Researcher: The surface this nanobody covers on its target, a YraN family protein from Senegalimassilia, takes in a strand, nearby helices and a mix of hydrophobic and charged side chains.

The target is: MVGIDTQHEAEGIAARFLTRHGYEIIARRWRCPSGTADIIARDSEELVFAGVAASRKAHPAARPVDSEKRARLESVAAAFTSRYDAECIPFRFDVVSVVIYDGSDRAMIRHHINALG

The starting binder is: EVQLVESGGGLVQAGDSLRLSCTASGRTSSTNTMAWFRQAPGKEREFVSVIIASLKLTDYADSVRGRFSISADSAKNTVYLQMNSLKPEDTAVYYCAVPPPDLGLQARYESDVAHWGQGTQVTVSS

Backbone model:
Amino acid sequence: MVGIDTQHEAEGIAARFLTRHGYEIIARRWRCPSGTADIIARDSEELVFAGVAASRKAHPAARPVDSEKRARLESVAAAFTSRYDAECIPFRFDVVSVVIYDGSDRAMIRHHINALG
Amino acid sequence: EVQLVESGGGLVQAGDSLRLSCTASGRTSSTNTMAWFRQAPGKEREFVSVIIASLKLTDYADSVRGRFSISADSAKNTVYLQMNSLKPEDTAVYYCAVPPPDLGLQARYESDVAHWGQGTQVTVSS
């Protein structure tokens, strides 16, 4: 696990990446009792709940999402859509992997669309 | 460059309503998220409300929730703040604000704002 400062840096990088690729950022670090959504965004049709996987390693591992983590993410999505009366808007779960290199202004970003589906 | 012009401020009595407007002009694709802040005398500028106009998603500071309502008219590039049941503690200069596009509903701090309006004074007498 990376530290909180690295995670928050990666979340900023991911949000700017999504913005450059035409997504609207709806919320960041959105919390509810079930957990936290790192980034909530919209493409032209769907809400996108994007988890940010931060790493400082050269080969970031894709992390499998077990059934418990998926259930928590689904609960977070339900809480968000209920809070903002957005239950009629379709949504999906994505992962944005961010590798941050020490001593560099560069990051490697991979966007895994529909990573839970 | 985005230019923000607020209007609608004034002097009212406690319990009254007031509607503020903010019209954005200039290069404006960044105006989908718009916010209101306020600064009471001797205090720091504080968050009041935010809207994401394309989804009509709104949020509010706890001190105004249930009394204030934010809305947008995208055809006019205008955001509104309907302020009901005004209290003397609502007395402040109200600022329209455009945060950077990567913050969404979490654009809650003065340091998050990319563009400010010049402000409109609201004074609520007891």
């Amino acid at each position: 696990m990376v530290g909180i400062d690295t995670q928050h840096e990666a979340e900023g990088i991911a949000a700017r990446f999504l913005t450059r690729h035409g997504y609207e950022i709806i919320a960041r670090r959105w919390r509810c009792p079930s957990g936290t959504a790192d980034i909530i965004a919209r493409d032209s049709e769907e809400l996108v709940f994007a988890g940010v996987a931060a790493s400082r390693k050269a080969h970031p591992a894709a992390r499998p999402v077990d059934s418990e983590k998926r259930a928590r993410l689904e609960s977070v999505a339900a809480a968000f859509t209920s809070r903002y009366d957005a239950e009629c808007i379709p949504f999906r779960f994505d992962v944005v992997s961010v590798v941050i290199y020490d001593g560099s202004d560069r990051a490697m970003i991979r966007h895994h669309i529909n990573a839970l589906g | 460059e985005v230019q923000l012009v607020e209007s609608g401020g004034g002097l009212v009595q406690a319990g009254d309503s007031l509607r503020l407007s903010c019209t954005a002009s200039g290069r404006t694709s960044s105006t989908n998220t718009m916010a209101w802040f306020r600064q009471a005398p001797g205090k720091e500028r504080e968050f009041v409300s935010v809207i994401i106009a394309s989804l009509k998603l709104t949020d509010y500071a706890d001190s105004v929730r249930g009394r204030f309502s934010i809305s947008a008219d995208s055809a006019k590039n205008t955001v509104y703040l309907q302020m009901n049941s005004l209290k003397p503690e609502d007395t402040a200069v109200y600022y329209c604000a455009v945060p950077p596009p990567d913050l969404g509903l979490q654009a809650r701090y003065e340091s998050d704002v990319a563009h400010w309006g010049q402000g409109t004074q609201v004074t609520v007498s007891s």

Modeller: Every structure and binding effect here is computed rather than measured. Numbering is sequential along each chain, with no antibody scheme. The best design so far is the template.

Researcher: If the template acquires Asp102 to Ser and Leu105 to Ser, both in CDR3, which way does binding move?

Modeller: Downward, most likely. Asp102 forms salt bridges with the target's Arg16 and Arg28, while Leu105 packs against its Ile26 and Tyr84 and hydrogen-bonds to Ile26 backbone to backbone. The mutant has no reliable pose. Serine supplies neither charge nor hydrophobic bulk, so either swap could be responsible.

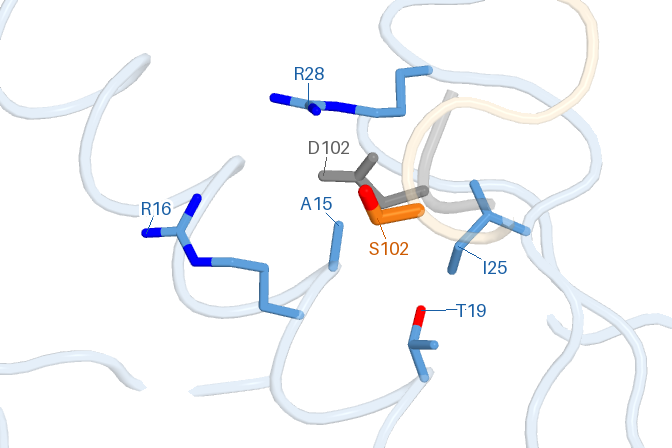
Asp102 to Ser near the target's Arg16 and Arg28, with the old side chain gray, the new one orange and target residues blue. In every panel, a dashed line is a polar contact in that particular model; the text follows the consensus of the predictions, so the two can differ.

Researcher: What happens with Ser54 to Asp in CDR2, plus Leu105 to Ala?

Modeller: Predicted binding falls sharply, and the binder cannot be placed with confidence. Ser54 hydrogen-bonds to the target's Glu24, which might repel an aspartate, and alanine removes most of the leucine's packing surface.

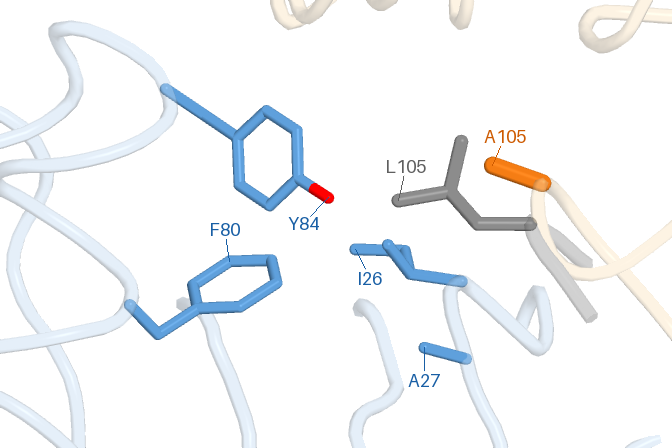
Leu105 to Ala beside the target's Ile26, Phe80 and Tyr84.

Researcher: Is Thr58 to Val, in CDR2, tolerated?

Modeller: Yes, with predicted affinity about unchanged. Both side chains only graze the target's Tyr84, so the hydroxyl seems to matter little. The template keeps threonine.

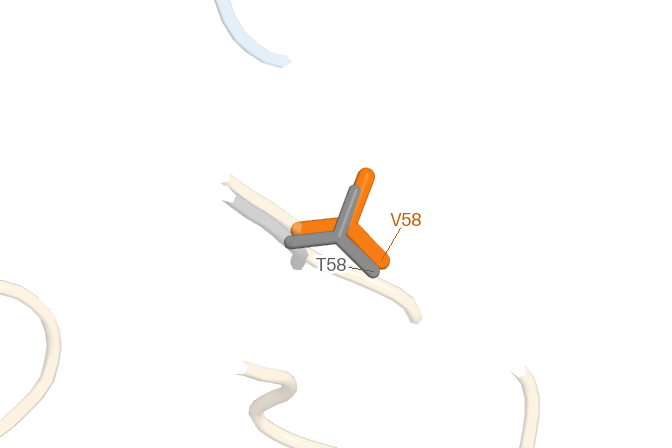
Thr58 to Val, with no target residue close enough to be drawn.

Researcher: Suppose CDR3 takes Gly104 to Glu. Where does binding go?

Modeller: Far downward, most likely. Gly104 lies lightly against the target's Ile25 and Ile26, and the mutant has no dependable pose. There may be no room for a charged side chain, or the loop may need glycine's flexibility.

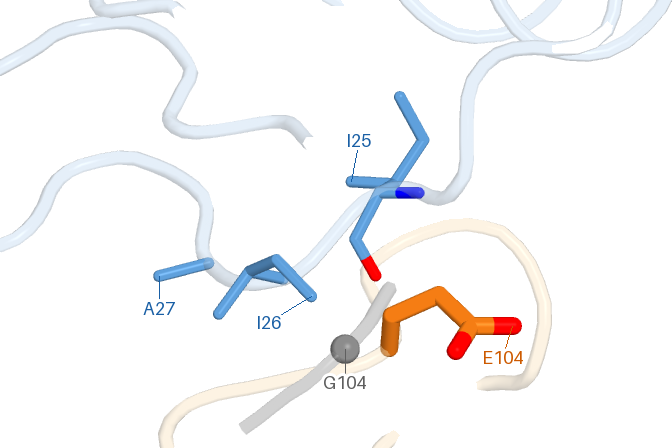
Gly104 to Glu beside the target's Ile25, Ile26 and Ala27.

Researcher: What becomes of binding with Leu103 to Arg and Leu105 to Thr, in the same loop?

Modeller: It likely drops a long way. Leu103 brushes the target's Ile25, Ala27 and Arg28, and again no convincing complex emerges. Arginine might be repelled by Arg28, and threonine is smaller and more polar than Leu105, but the effects cannot be separated.

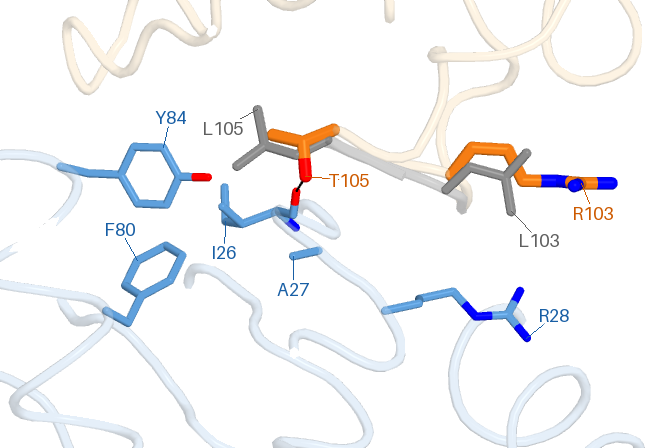
Leu103 to Arg and Leu105 to Thr near the target's Ile26, Arg28 and Tyr84.

Researcher: Can the template take Ser54 to Asn without losing affinity?

Modeller: No, affinity is predicted to fall. Asparagine keeps the hydrogen bond to the target's Glu24, and the binder's Leu57 gains packing on Ile26, so the contacts don't explain the loss.

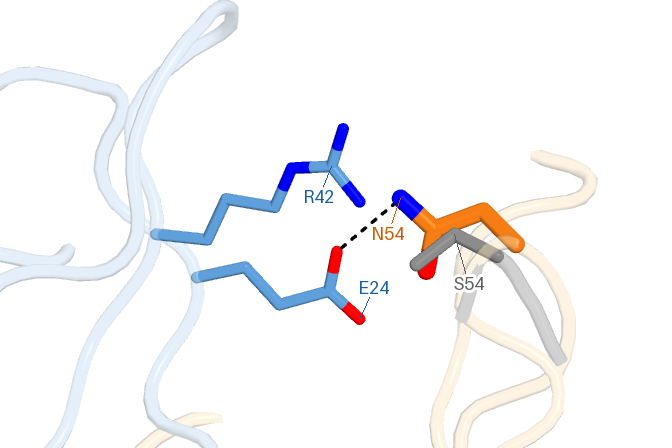
Ser54 to Asn near the target's Glu24 and Arg42.

Researcher: Which direction would Leu105 to Ile move binding?

Modeller: Upward, most likely, and this mutant becomes the template. Isoleucine keeps the backbone bond to the target's Ile26 and the packing on Tyr84, though it stops packing on Ile26. In CDR2, Ser54, Leu55 and Asp59 gain packing on the target's Arg42, Ile89 and Tyr84, respectively. CDR3 gives up packing on Thr19 and Arg28, and a backbone bond to Arg28. I infer that the differently branched side chain seats the binder in a way that suits CDR2.

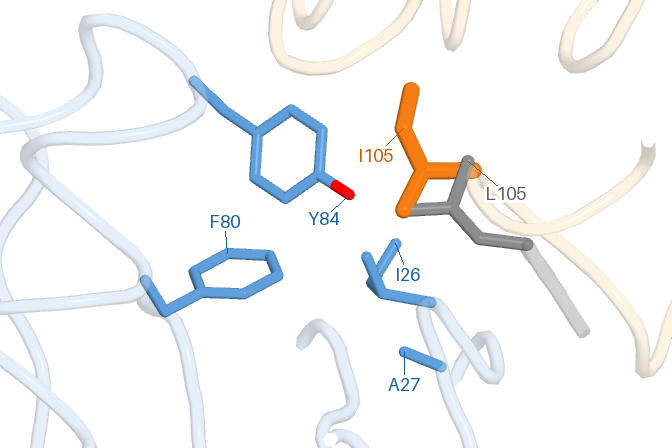
Leu105 to Ile beside the target's Ile26, Phe80 and Tyr84.

Researcher: What happens in the Ser54 to Val mutant?

Modeller: Binding likely goes up, and valine is carried forward. In this template, Ser54 both hydrogen-bonds to and packs against the target's Arg42. Valine keeps only the packing, which suggests that nonpolar contact with arginine's long side chain is worth more than that bond.

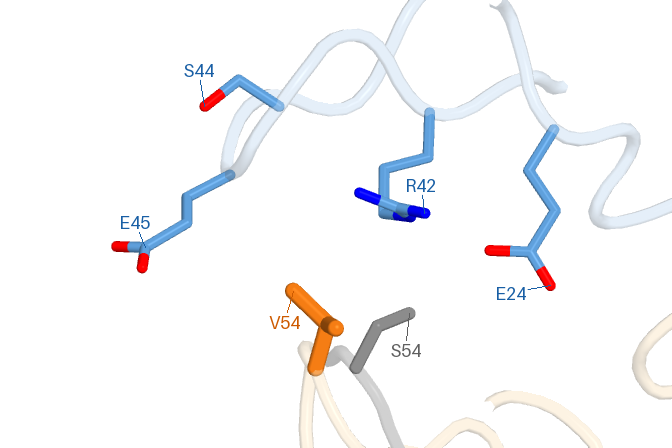
Ser54 to Val near the target's Glu24 and Arg42.

Researcher: Are Leu55 to Met in CDR2 and Pro101 to Glu in CDR3 tolerated together?

Modeller: No, predicted affinity declines. Leu55 nestles against the target's Arg42, Glu45, Leu47 and Ile89; methionine keeps all of these and adds Glu46. Position 101 skims the target before and after. The contacts offer no clear cause, though both swaps add flexibility, which could cost something.

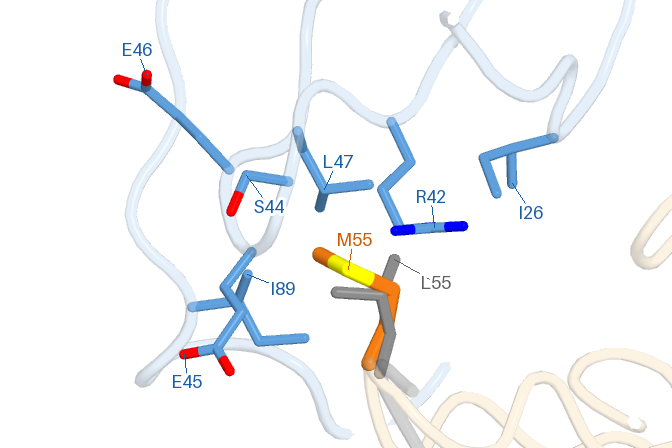
Leu55 to Met among the target's Arg42, Glu45, Glu46, Leu47 and Ile89.

Researcher: If the template acquires Leu55 to Glu and Gly104 to Glu, where does binding head?

Modeller: Steeply downward, most likely, with no trustworthy pose. Glu55 would put a charge by the target's hydrophobic Leu47 and Ile89 and acidic Glu45. But Glu104 alone already has a large predicted cost in the starting design, so this says little about position 55.

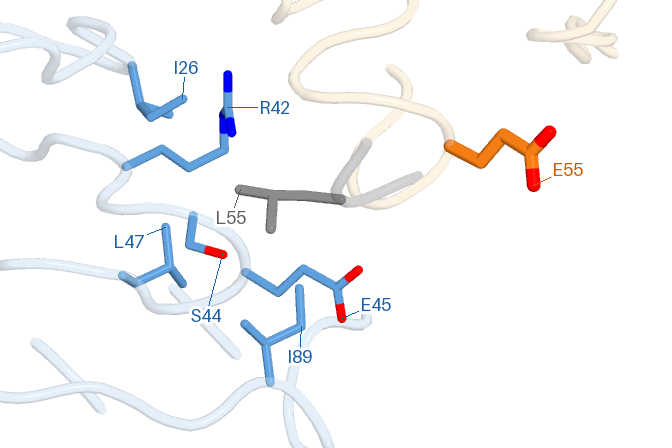
Leu55 to Glu, laid onto the template's pose, near the target's Glu45, Leu47 and Ile89.

Researcher: What does Leu103 to Phe do to binding?

Modeller: It likely goes down. Leucine just brushes the target's Ile26, and phenylalanine just brushes Ile25. The ring finds no real packing, but such faint contacts leave the decline unexplained.

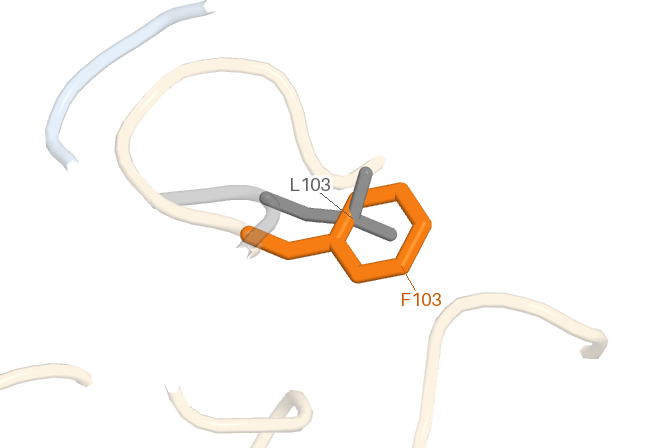
Leu103 to Phe, with no target residue near enough to be drawn.

Researcher: Does affinity survive Asn32 to Asp in CDR1, with Asp59 to Asn in CDR2?

Modeller: No, the predicted loss is large. Asn32 hydrogen-bonds to and packs on the target's Glu24. Aspartate instead sets a like charge beside it, while gaining a salt bridge to Arg42. Asn59 still packs on the target's Tyr84 but loses the salt bridge to Arg83. The repulsion, the lost bridge or both could account for it.

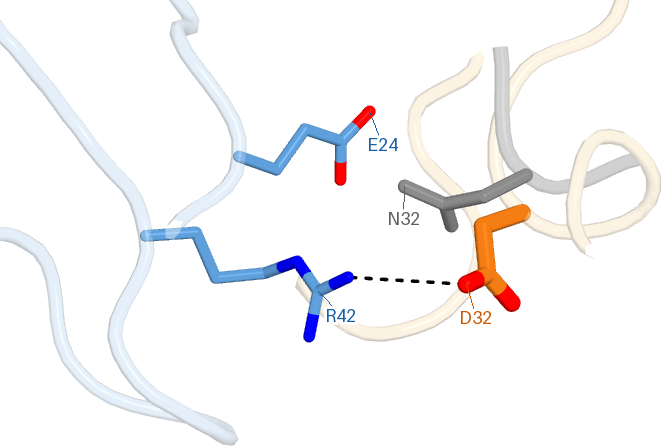
Asn32 to Asp near the target's Glu24 and Arg42.

Researcher: Which way would binding move with Asn32 to Lys and, in CDR2, Leu57 to Ile?

Modeller: Upward, most likely, so both enter the template. Lys32 gives up the asparagine's hydrogen bond and hardly meets the target's Glu24, but the binder's Thr33 gains a backbone hydrogen bond to it. Position 57 trades the target's Phe80 for Tyr84 and Ala86, keeping Ile89. A positive charge near Glu24 and a reseated hydrophobic side chain are both plausible benefits, and neither is isolated.

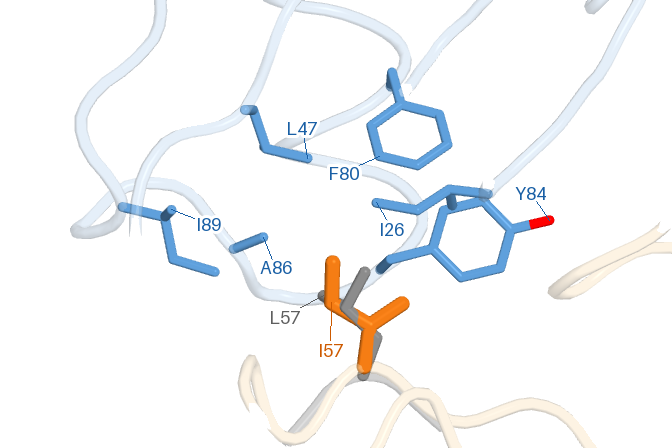
Leu57 to Ile among the target's Phe80, Tyr84, Ala86 and Ile89.

Researcher: What happens with Ile57 to His and Asp102 to Ala?

Modeller: Binding likely falls a great deal, and the pose becomes uncertain. Histidine brings a polar ring to the hydrophobic patch that Ile57 covers, and alanine cannot make Asp102's salt bridge to the target's Arg28. Either might be enough.

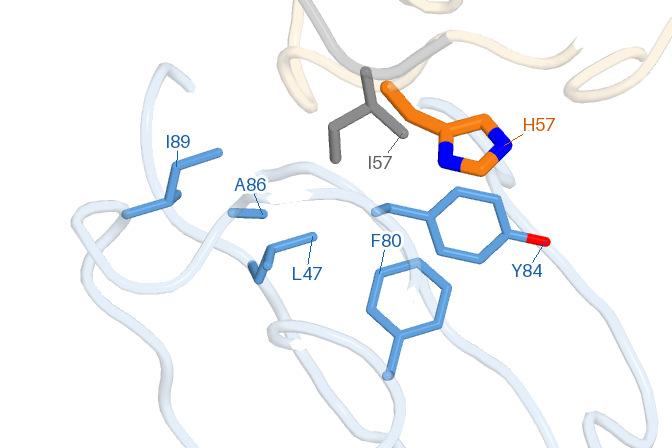
Ile57 to His, laid onto the template's pose, near the target's Tyr84, Ala86 and Ile89.

Researcher: Are Ile52 to Ala in CDR2 and Leu103 to Val tolerated?

Modeller: Yes, and predicted affinity even improves, so both are kept. Ile52 packs on the target's Ile26, whereas alanine only grazes it and Glu24. Position 103 stays in faint contact with Ile26. The binder's Ser30 gains packing on Gly22 and a backbone hydrogen bond to Arg42, while Ile57 loses Ala86. Trimming one or both side chains may let CDR1 settle closer.

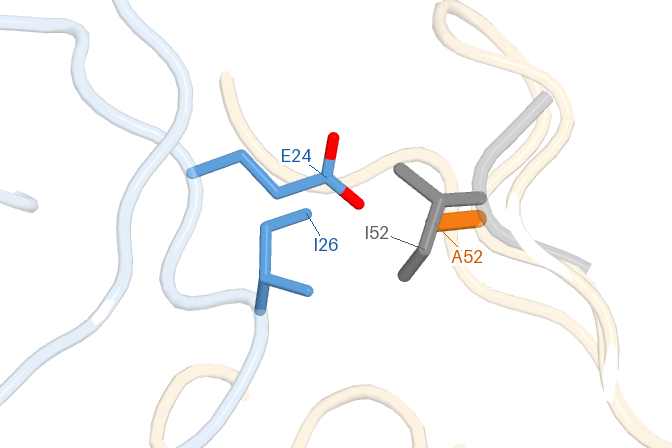
Ile52 to Ala near the target's Glu24 and Ile26.

Researcher: Which design comes out best overall?

Modeller: That mutant, which carries Ile52 to Ala, Leu103 to Val, Asn32 to Lys, Leu57 to Ile, Ser54 to Val and Leu105 to Ile. It is predicted to bind far better than the start, with a confidently modelled interface.

Its sequence is: EVQLVESGGGLVQAGDSLRLSCTASGRTSSTKTMAWFRQAPGKEREFVSVIAAVLKITDYADSVRGRFSISADSAKNTVYLQMNSLKPEDTAVYYCAVPPPDVGIQARYESDVAHWGQGTQVTVSS

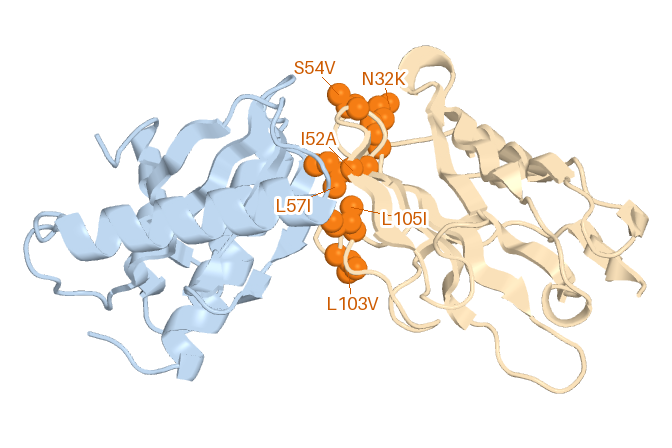
The whole final complex, with the target pale blue, the binder pale orange and side chains that differ from the start as orange spheres.

Researcher: So what does this target want from a binder?

Modeller: The predictions favor branched hydrophobic side chains at the centre. In the final model, Ile105 bonds to the backbone of the target's Ile26 and packs on Ile26, Phe80 and Tyr84. Ile57 also rests on Tyr84, Val54 on Arg42, and Leu55 on Arg42, Glu45, Leu47 and Ile89.

Around these, they favor acidic side chains at 59 and 102, paired with the target's Arg83 and Arg28. Ser30, Lys32 and Thr33 add backbone hydrogen bonds to its Arg42 and Glu24, and Gln106 bonds to the backbone of Arg28. Glycine suits 104, and smaller side chains at 52 and 103 do well together.

The swaps to avoid on their own evidence are glutamate at 104, phenylalanine at 103 and asparagine at 54. From paired swaps only, the predictions also warn against small or polar residues at 105, acids near the target's Glu24, and removing the charge at 59 or 102.